The target is translation initiation factor IF-1 from a Candidatus Parcubacteria bacterium.

Target sequence: MSNQDKEGKIILNGIVIESLPDTHFRVQLEDGAVLLAYMSGKMKYNRIRIYVGDKVEIELDSYGGKPKLIRRK

Starting minibinder sequence: QRPGGPWTRAELMIVLVVWAQVAGGLEESLLPPQRRLYDEHRRDIPALQARIRRSRRHAARRGDRAAVRAADLLAIYVERQQ

Predicted structure:
Amino acid sequence: MSNQDKEGKIILNGIVIESLPDTHFRVQLEDGAVLLAYMSGKMKYNRIRIYVGDKVEIELDSYGGKPKLIRRK
Amino acid sequence: QRPGGPWTRAELMIVLVVWAQVAGGLEESLLPPQRRLYDEHRRDIPALQARIRRSRRHAARRGDRAAVRAADLLAIYVERQQ
């Protein structure tokens, strides 16, 4: 909840706790909640590597499907 | 599942991430406690929606804009799963 967004989007901060097939990751959020997220197309295009222990930003969007990992911090 | 008082921001987030995963088609990936929470809420959607409204009102009175946004997004996810 630290990064503000608009128009039905929410940015969440968390730490990757598990790497899963098909660029999916299990992320523990700051409040302790756990969710599954997938790597954004932008990050895939830029060849960003995500490892267990990385701090990440997750986007929830009322128009989008799966929670999306949008940034490595 | 109980028609209790308003959720705190942390409680709202726990509920939100469960319903966000379901809305994203990830219901089968829910962890067991998340699955139980989802199943409990599904049994009485009107009660869930009422609690979301109370939680939004409480957050708004406190000026907790992040909690208000979380409640609004949660309400959308719940509505769309019906």
């Amino acid at each position: 909840m630290s990064n503000q967004d608009k128009e039905g989007k929410i940015i969440l901060n968390g730490i990757v706790i598990e790497s899963l097939p098909d660029t999916h990751f299990r992320v523990q959020l700051e409040d302790g909640a756990v969710l599954l997220a997938y790597m954004s197309g932008k990050m895939k295009y830029n060849r960003i590597r995500i490892y267990v222990g990385d701090k990440v930003e997750i986007e929830l969007d009322s128009y989008g499907g799966k929670p999306k990992l949008i940034r490595r911090k | 599942q109980r028609p209790g008082g308003p959720w705190t921001r942390a409680e709202l987030m726990i509920v939100l991430v469960v319903w966000a995963q379901v809305a994203g088609g990830l219901e089968e990936s829910l962890l067991p406690p998340q699955r139980r929470l989802y199943d409990e809420h599904r049994r009485d959607i009107p009660a869930l929606q009422a609690r979301i409204r109370r939680s939004r009102r409480h957050a708004a009175r406190r000026g907790d804009r992040a909690a208000v946004r979380a409640a609004d997004l949660l309400a959308i996810y719940v509505e769309r799963q019906q």

All structures and binding effects here come from computation, and none is an experimental finding.

Step 1 makes G24K/Y77L in the starting binder, the first parent. The predicted verdict is greatly reduced binding, with no reliable complex. In the parent, G24 on helix 1 grazes target G65 and K66, and Y77 on helix 4 lies against target D61 and hydrogen-bonds to its backbone. Lysine may crowd that target loop and repel K66, while leucine cannot make the bond. The parent stays.

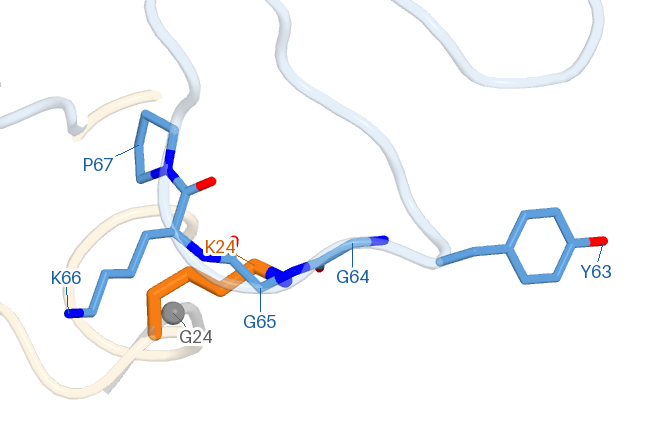
G24K overlaid on the parent's pose near target Y63 to P67, with the old side chain gray, the new one orange and target residues blue. Dashes in these pictures mark polar contacts in a single prediction; only those that persist from model to model count as bonds in the text.

Step 2 is G24N/R80K, which in this binder is predicted to leave binding about the same. N24 reaches target P67, and K80 on helix 4 trades arginine's hydrogen bond to the target S62 backbone for one to G64. The pose shifts, moving binder V17 from target A33 and L35 to L29. Position 24 can evidently hold a modest side chain, at least with this rearrangement. The parent is kept.

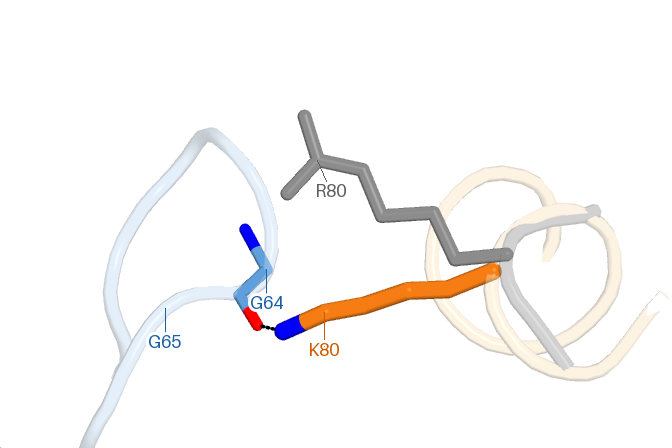
R80K near target G64 and G65, with the old binder overlaid on the new pose.

Under A20S/Y77L, step 3, predicted affinity goes down. A20 on helix 1 sits against target L60, whereas serine only brushes it. L77 gives up target D61 and settles against S62. A polar hydroxyl probably suits the leucine surface poorly, and a new backbone hydrogen bond from binder G24 to target G64 does not make up the loss. Neither mutation is kept.

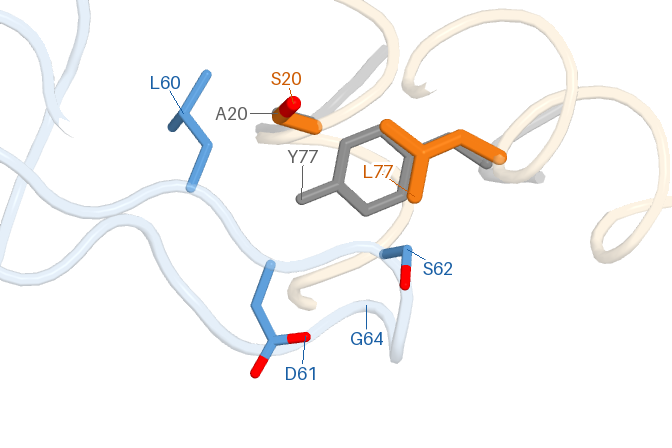
A20S and Y77L with target L60, D61, S62 and G64.

For step 4, V17I/L31Y, the modelled verdict is reduced binding. On helix 1, I17 keeps target L35 but exchanges A33 for L12 and L29. In the binder's loop, Y31 retains target V34 and adds R26. Meanwhile binder R69 loses target I10 and binder I76 loses S62, so the larger side chains may unseat helix 4. The parent stands.

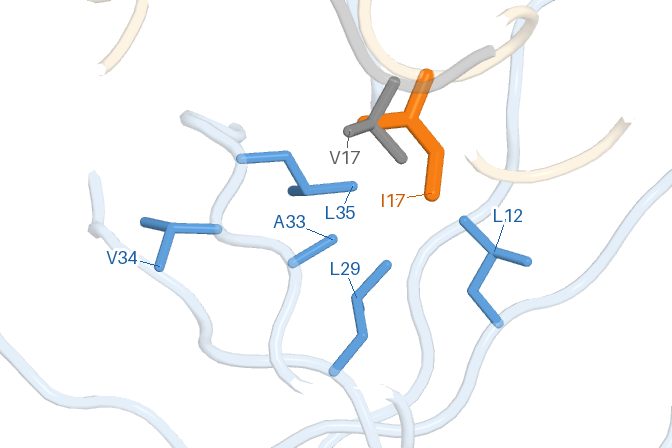
V17I among target L12, L29, A33, V34 and L35.

In step 5, R69Q/Y77L makes little difference to predicted binding. Q69 on helix 4 touches target I10 as arginine did, and L77 again moves from target D61 to S62. The tyrosine's hydrogen bond thus appears dispensable here, which points toward G24K and A20S in steps 1 and 3, although R69Q could be masking a cost. The parent is unchanged.

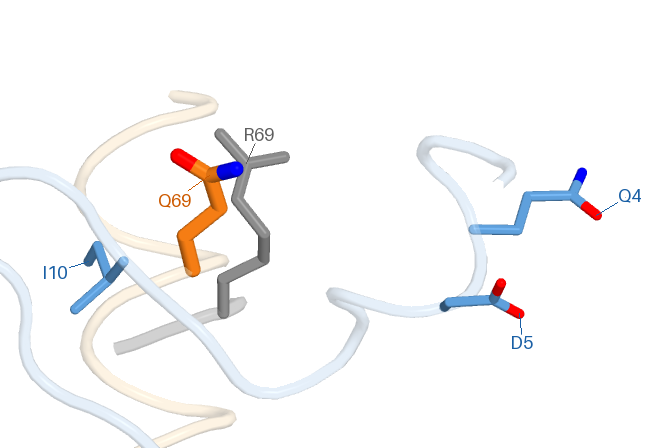
R69Q beside target Q4, D5 and I10.

With L16I/Y77R in step 6, computed affinity falls sharply and no dependable pose emerges. The parent's L16, on helix 1, meets target L60. Isoleucine branches closer to the backbone and may fit there poorly, while arginine replaces the ring against target D61 with a flexible, charged chain. Either could be responsible, and both are dropped.

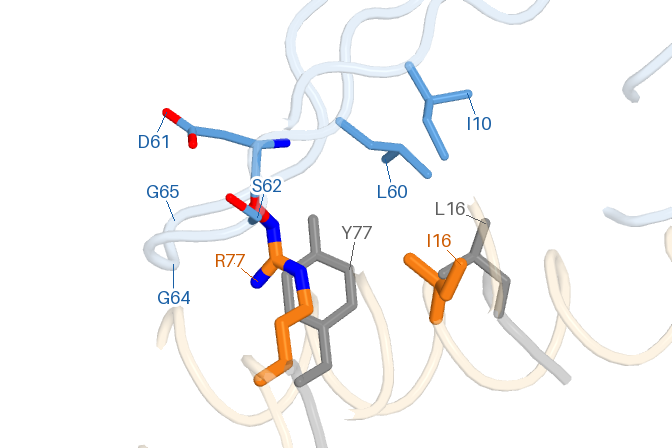
L16I and Y77R with target I10, L60, D61, S62, G64 and G65.

The predicted verdict on step 7, G24K/L26V, is much weaker binding, without a credible complex. Binder loop residue L26 normally rests on target L36 and K66, which the shorter valine may not reach. This is also the second loss of the pose with K24, adding to the suspicion against lysine there. The parent remains.

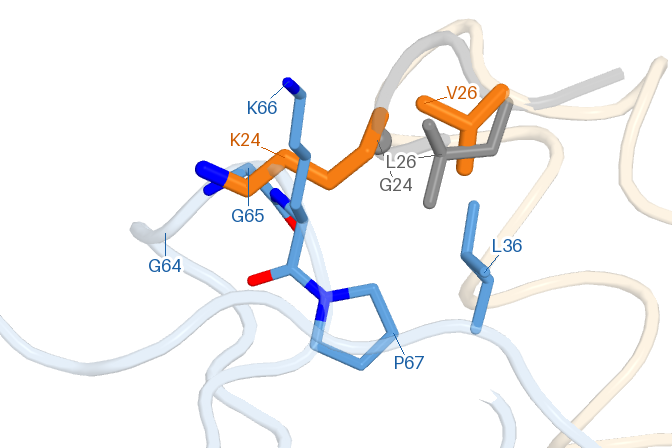
G24K and L26V overlaid on the parent's pose, near target L36 and G64 to P67.

Step 8, A66E/R69A, boosts predicted binding. Position 66 on helix 4 has no lasting target contact as either residue, and A69 keeps arginine's contact with target I10, so the contacts do not explain the gain. Alanine may be a more economical partner for that hydrophobic strand residue, and the more negative charge may suit a target rich in lysine and arginine. This design becomes the parent.

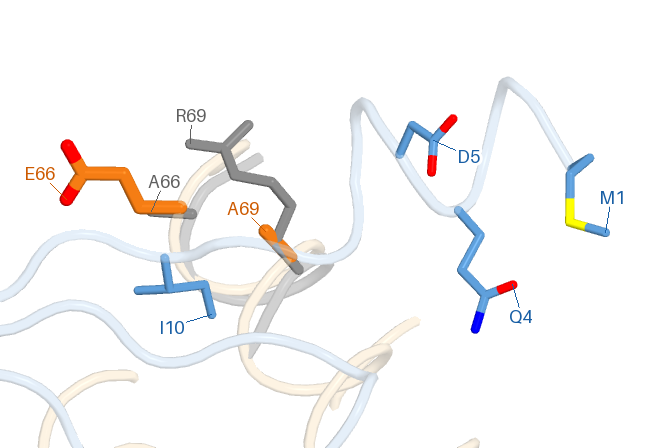
A66E and R69A with target M1, Q4, D5 and I10.

Under step 9's M13Y/L73Q, modelled affinity drops. Y13 on helix 1 keeps target L12 but loses D31. L73 on helix 4 spans target I10, L60 and S62, and glutamine gives up L60 while adding a hydrogen bond to the S62 backbone. Binder I76, Y77 and R80 also lose contacts with the target's D61 and S62, suggesting that the new bond is a poor substitute for hydrophobic support. The parent is retained.

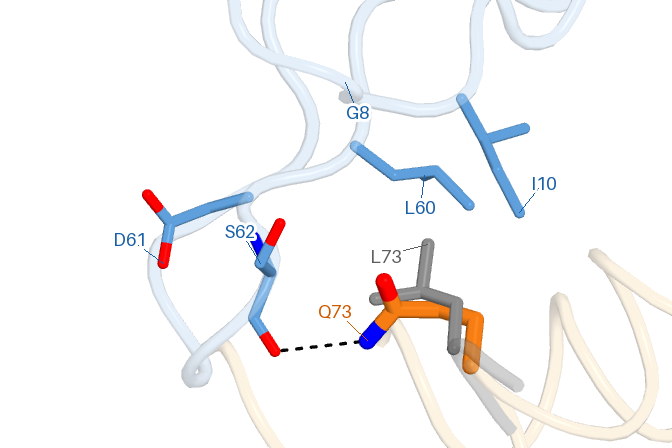
L73Q with target G8, I10, L60, D61 and S62.

Step 10 is Q21R/L31Y, and the computed verdict is a large loss of binding, with no trustworthy pose. Q21 on helix 1 lies along target L35 and hydrogen-bonds to the L36 backbone. Arginine is longer and cannot accept a hydrogen bond, so it may not fit this strand. Y31 still allowed a pose in step 4, which makes R21 the likelier cause. Neither is carried forward.

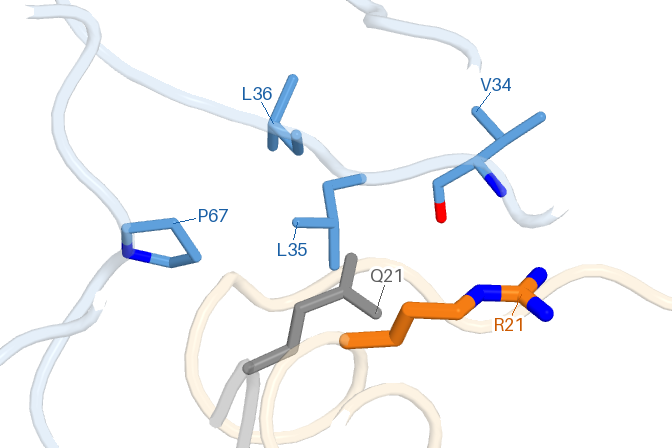
Q21R beside target V34, L35, L36 and P67.

In this binder, L16A/L31I, step 11, is predicted to reduce binding severely, leaving the complex unresolved. Alanine removes most of the side chain that meets target L60, and isoleucine reshapes the one that covers target V34. Two hydrophobic contacts are plausibly weakened at once. The parent stays.

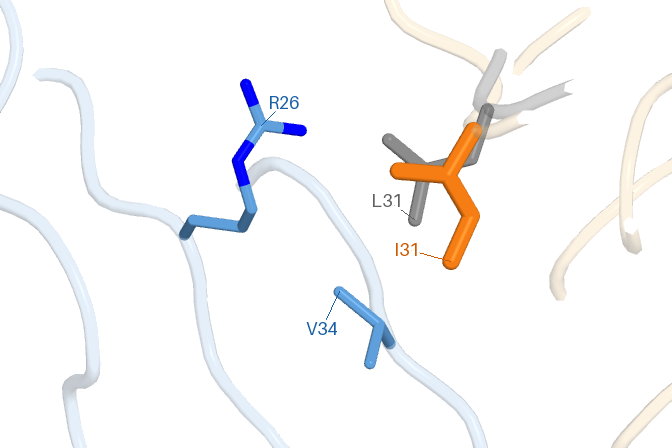
L31I near target R26 and V34.

Under M13I/R80M in step 12, predicted affinity goes up. I13 keeps target D31 and lets go of L12. M80 gives up the hydrogen bond to the target S62 backbone and instead lies against Y63 and G64. A flexible, nonpolar side chain may suit that aromatic residue and exposed glycine, though the mutations cannot be credited separately. Both enter the new parent.

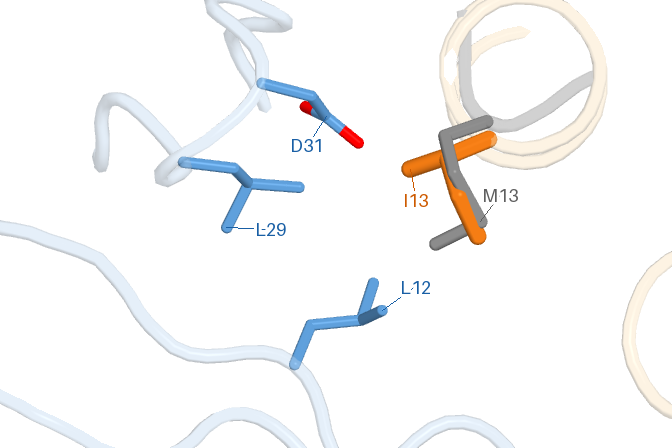
M13I with target L12, L29 and D31.

The modelled verdict on step 13, L16A/A69D, is greatly reduced binding. A pose survives, and it shows A16 out of contact with target L60, supporting the idea that alanine is too short. D69 still touches target I10, but places a charge against a hydrophobic side chain. Binder M80 also loses target G64. The parent is kept.

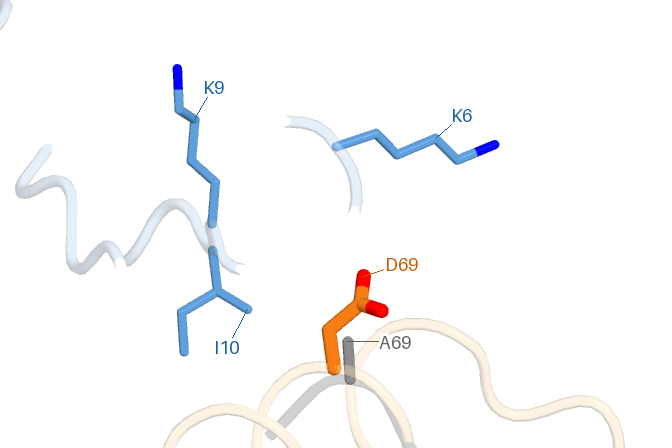
A69D near target K6, K9 and I10.

Step 14, L16A/L73M, cuts predicted binding heavily and yields no convincing complex. Both parent leucines touch target L60, so this pair alters that contact from two helices. Methionine is still hydrophobic, and its own effect is unknown. L16A has now fared very badly with three different partners, making it the stronger suspect. The parent stands.

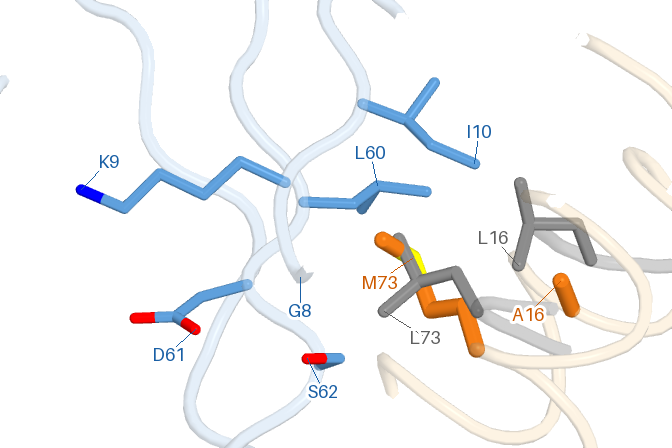
L16A and L73M with target G8 to I10 and L60 to S62.

With D72S/M80Q, step 15, computed affinity goes down. Position 72 on helix 4 makes no stable target contact before or after. Q80 restores the hydrogen bond to the target S62 backbone but loses Y63 and G64. This fits a preference for nonpolar contact at position 80, although removing the charge at 72 could also matter. Both mutations are discarded.

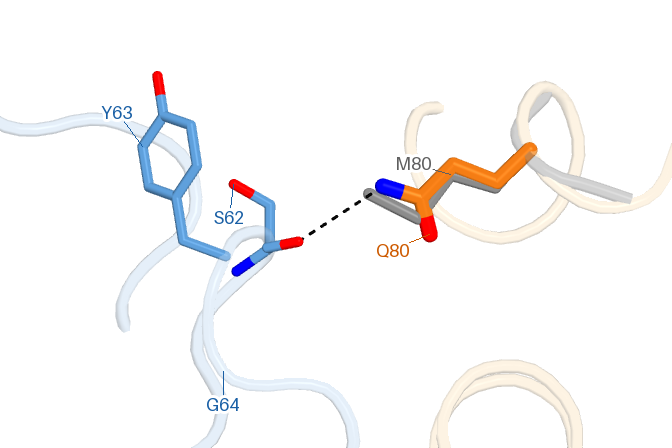
M80Q beside target S62, Y63 and G64.

For L31I/I76A in step 16, the predicted verdict is weaker binding. I31 leaves target V34 and only skims R26, while A76 on helix 4 no longer reaches target S62. Each mutation removes a contact, so both may contribute. The pose persists with I31, which again implicates L16A in step 11. The parent is unchanged.

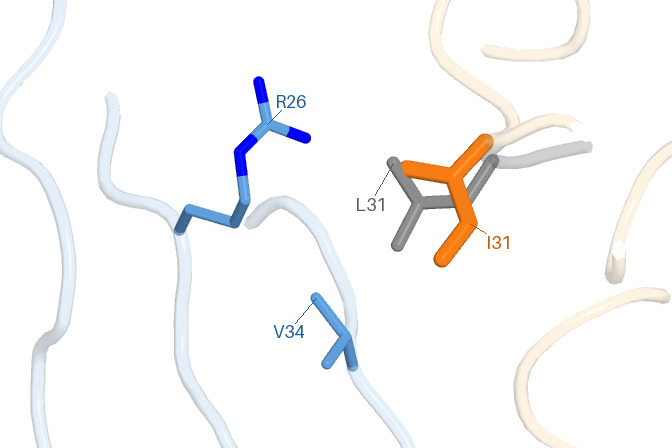
L31I with target R26 and V34.

In step 17, V17L/G24K is predicted to weaken binding greatly, and the model finds no settled pose. The parent's V17 fits against target A33 and L35, where leucine may be too long. However, every K24 variant has lost its pose, so lysine beside the target's G64 to K66 loop could account for the result alone. The parent remains.

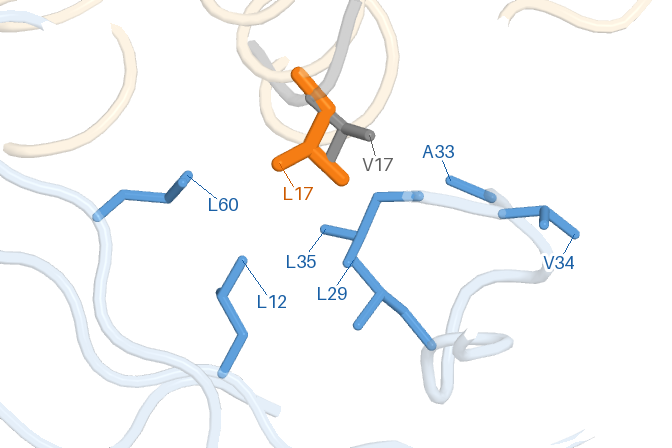
V17L among target L12, L29, A33, V34, L35 and L60.

Under A23Y/Y77F, step 18, modelled affinity falls steeply. A23 on helix 1 just grazes target G64, and the much larger tyrosine makes only glancing contact with S62 and G65. F77 stays against target D61 and adds S62 and G65, but lacks the hydroxyl for the backbone bond. Binder M80 loses target Y63 and G64, and binder A69 loses I10. Since step 5 tolerated losing that bond, crowding by Y23 is a plausible cause. Neither mutation is kept.

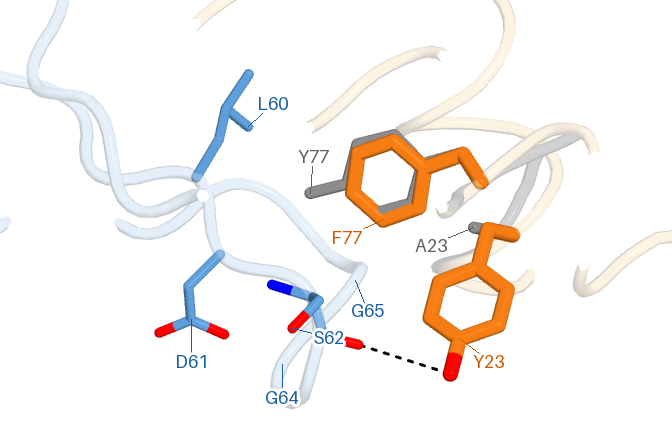
A23Y and Y77F with target L60, D61, S62, G64 and G65.

The best design is the parent from step 12, carrying M13I/A66E/R69A/R80M. It has a confidently modelled interface and is predicted to bind far better than the start.

Final sequence: QRPGGPWTRAELIIVLVVWAQVAGGLEESLLPPQRRLYDEHRRDIPALQARIRRSRRHAARRGDREAVAAADLLAIYVEMQQ

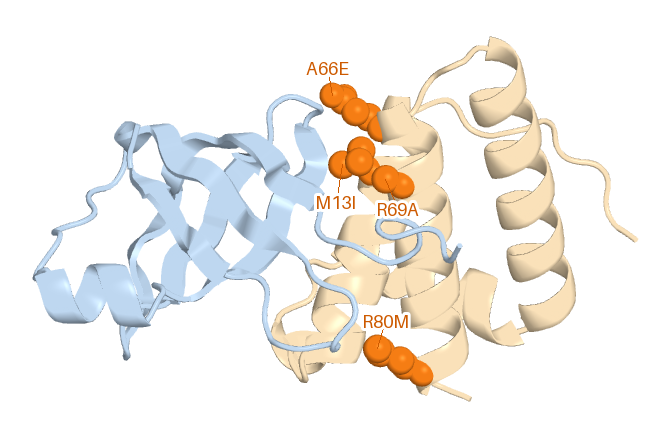
The final complex, with the target pale blue, the binder pale orange and side chains that differ from the start as orange spheres.

The predictions favor a binder that covers the target's hydrophobic strands with closely fitted side chains, though paired mutations leave each position's preference an inference. Target L60 is central, met by binder L16, A20 and L73, and L73 also reaches target I10 alongside a small, neutral A69. Binder V17 fits target A33 and L35, binder I13 meets target D31, and the binder's loop leucines at 26 and 31 cover target L36 and V34. The binder's glutamines at 21 and 34 supply hydrogen bonds to the backbone of target L36 and V34, respectively.

Along the target's D61 to G64 loop, the predictions favor I76, Y77 and a nonpolar M80 on the binder, with leucine tolerated at 77 in one pairing. E66 comes with an improvement but has no steady contact. They disfavor shortening the binder's L16, L26 or I76, putting polar residues at 20 or 73, and placing aspartate at 69 or arginine at 21 or 77. Enlarging position 17 or replacing L31 also accompanies predicted losses. Binder positions 23 and 24 are best kept small, avoiding tyrosine at 23 and especially lysine at 24.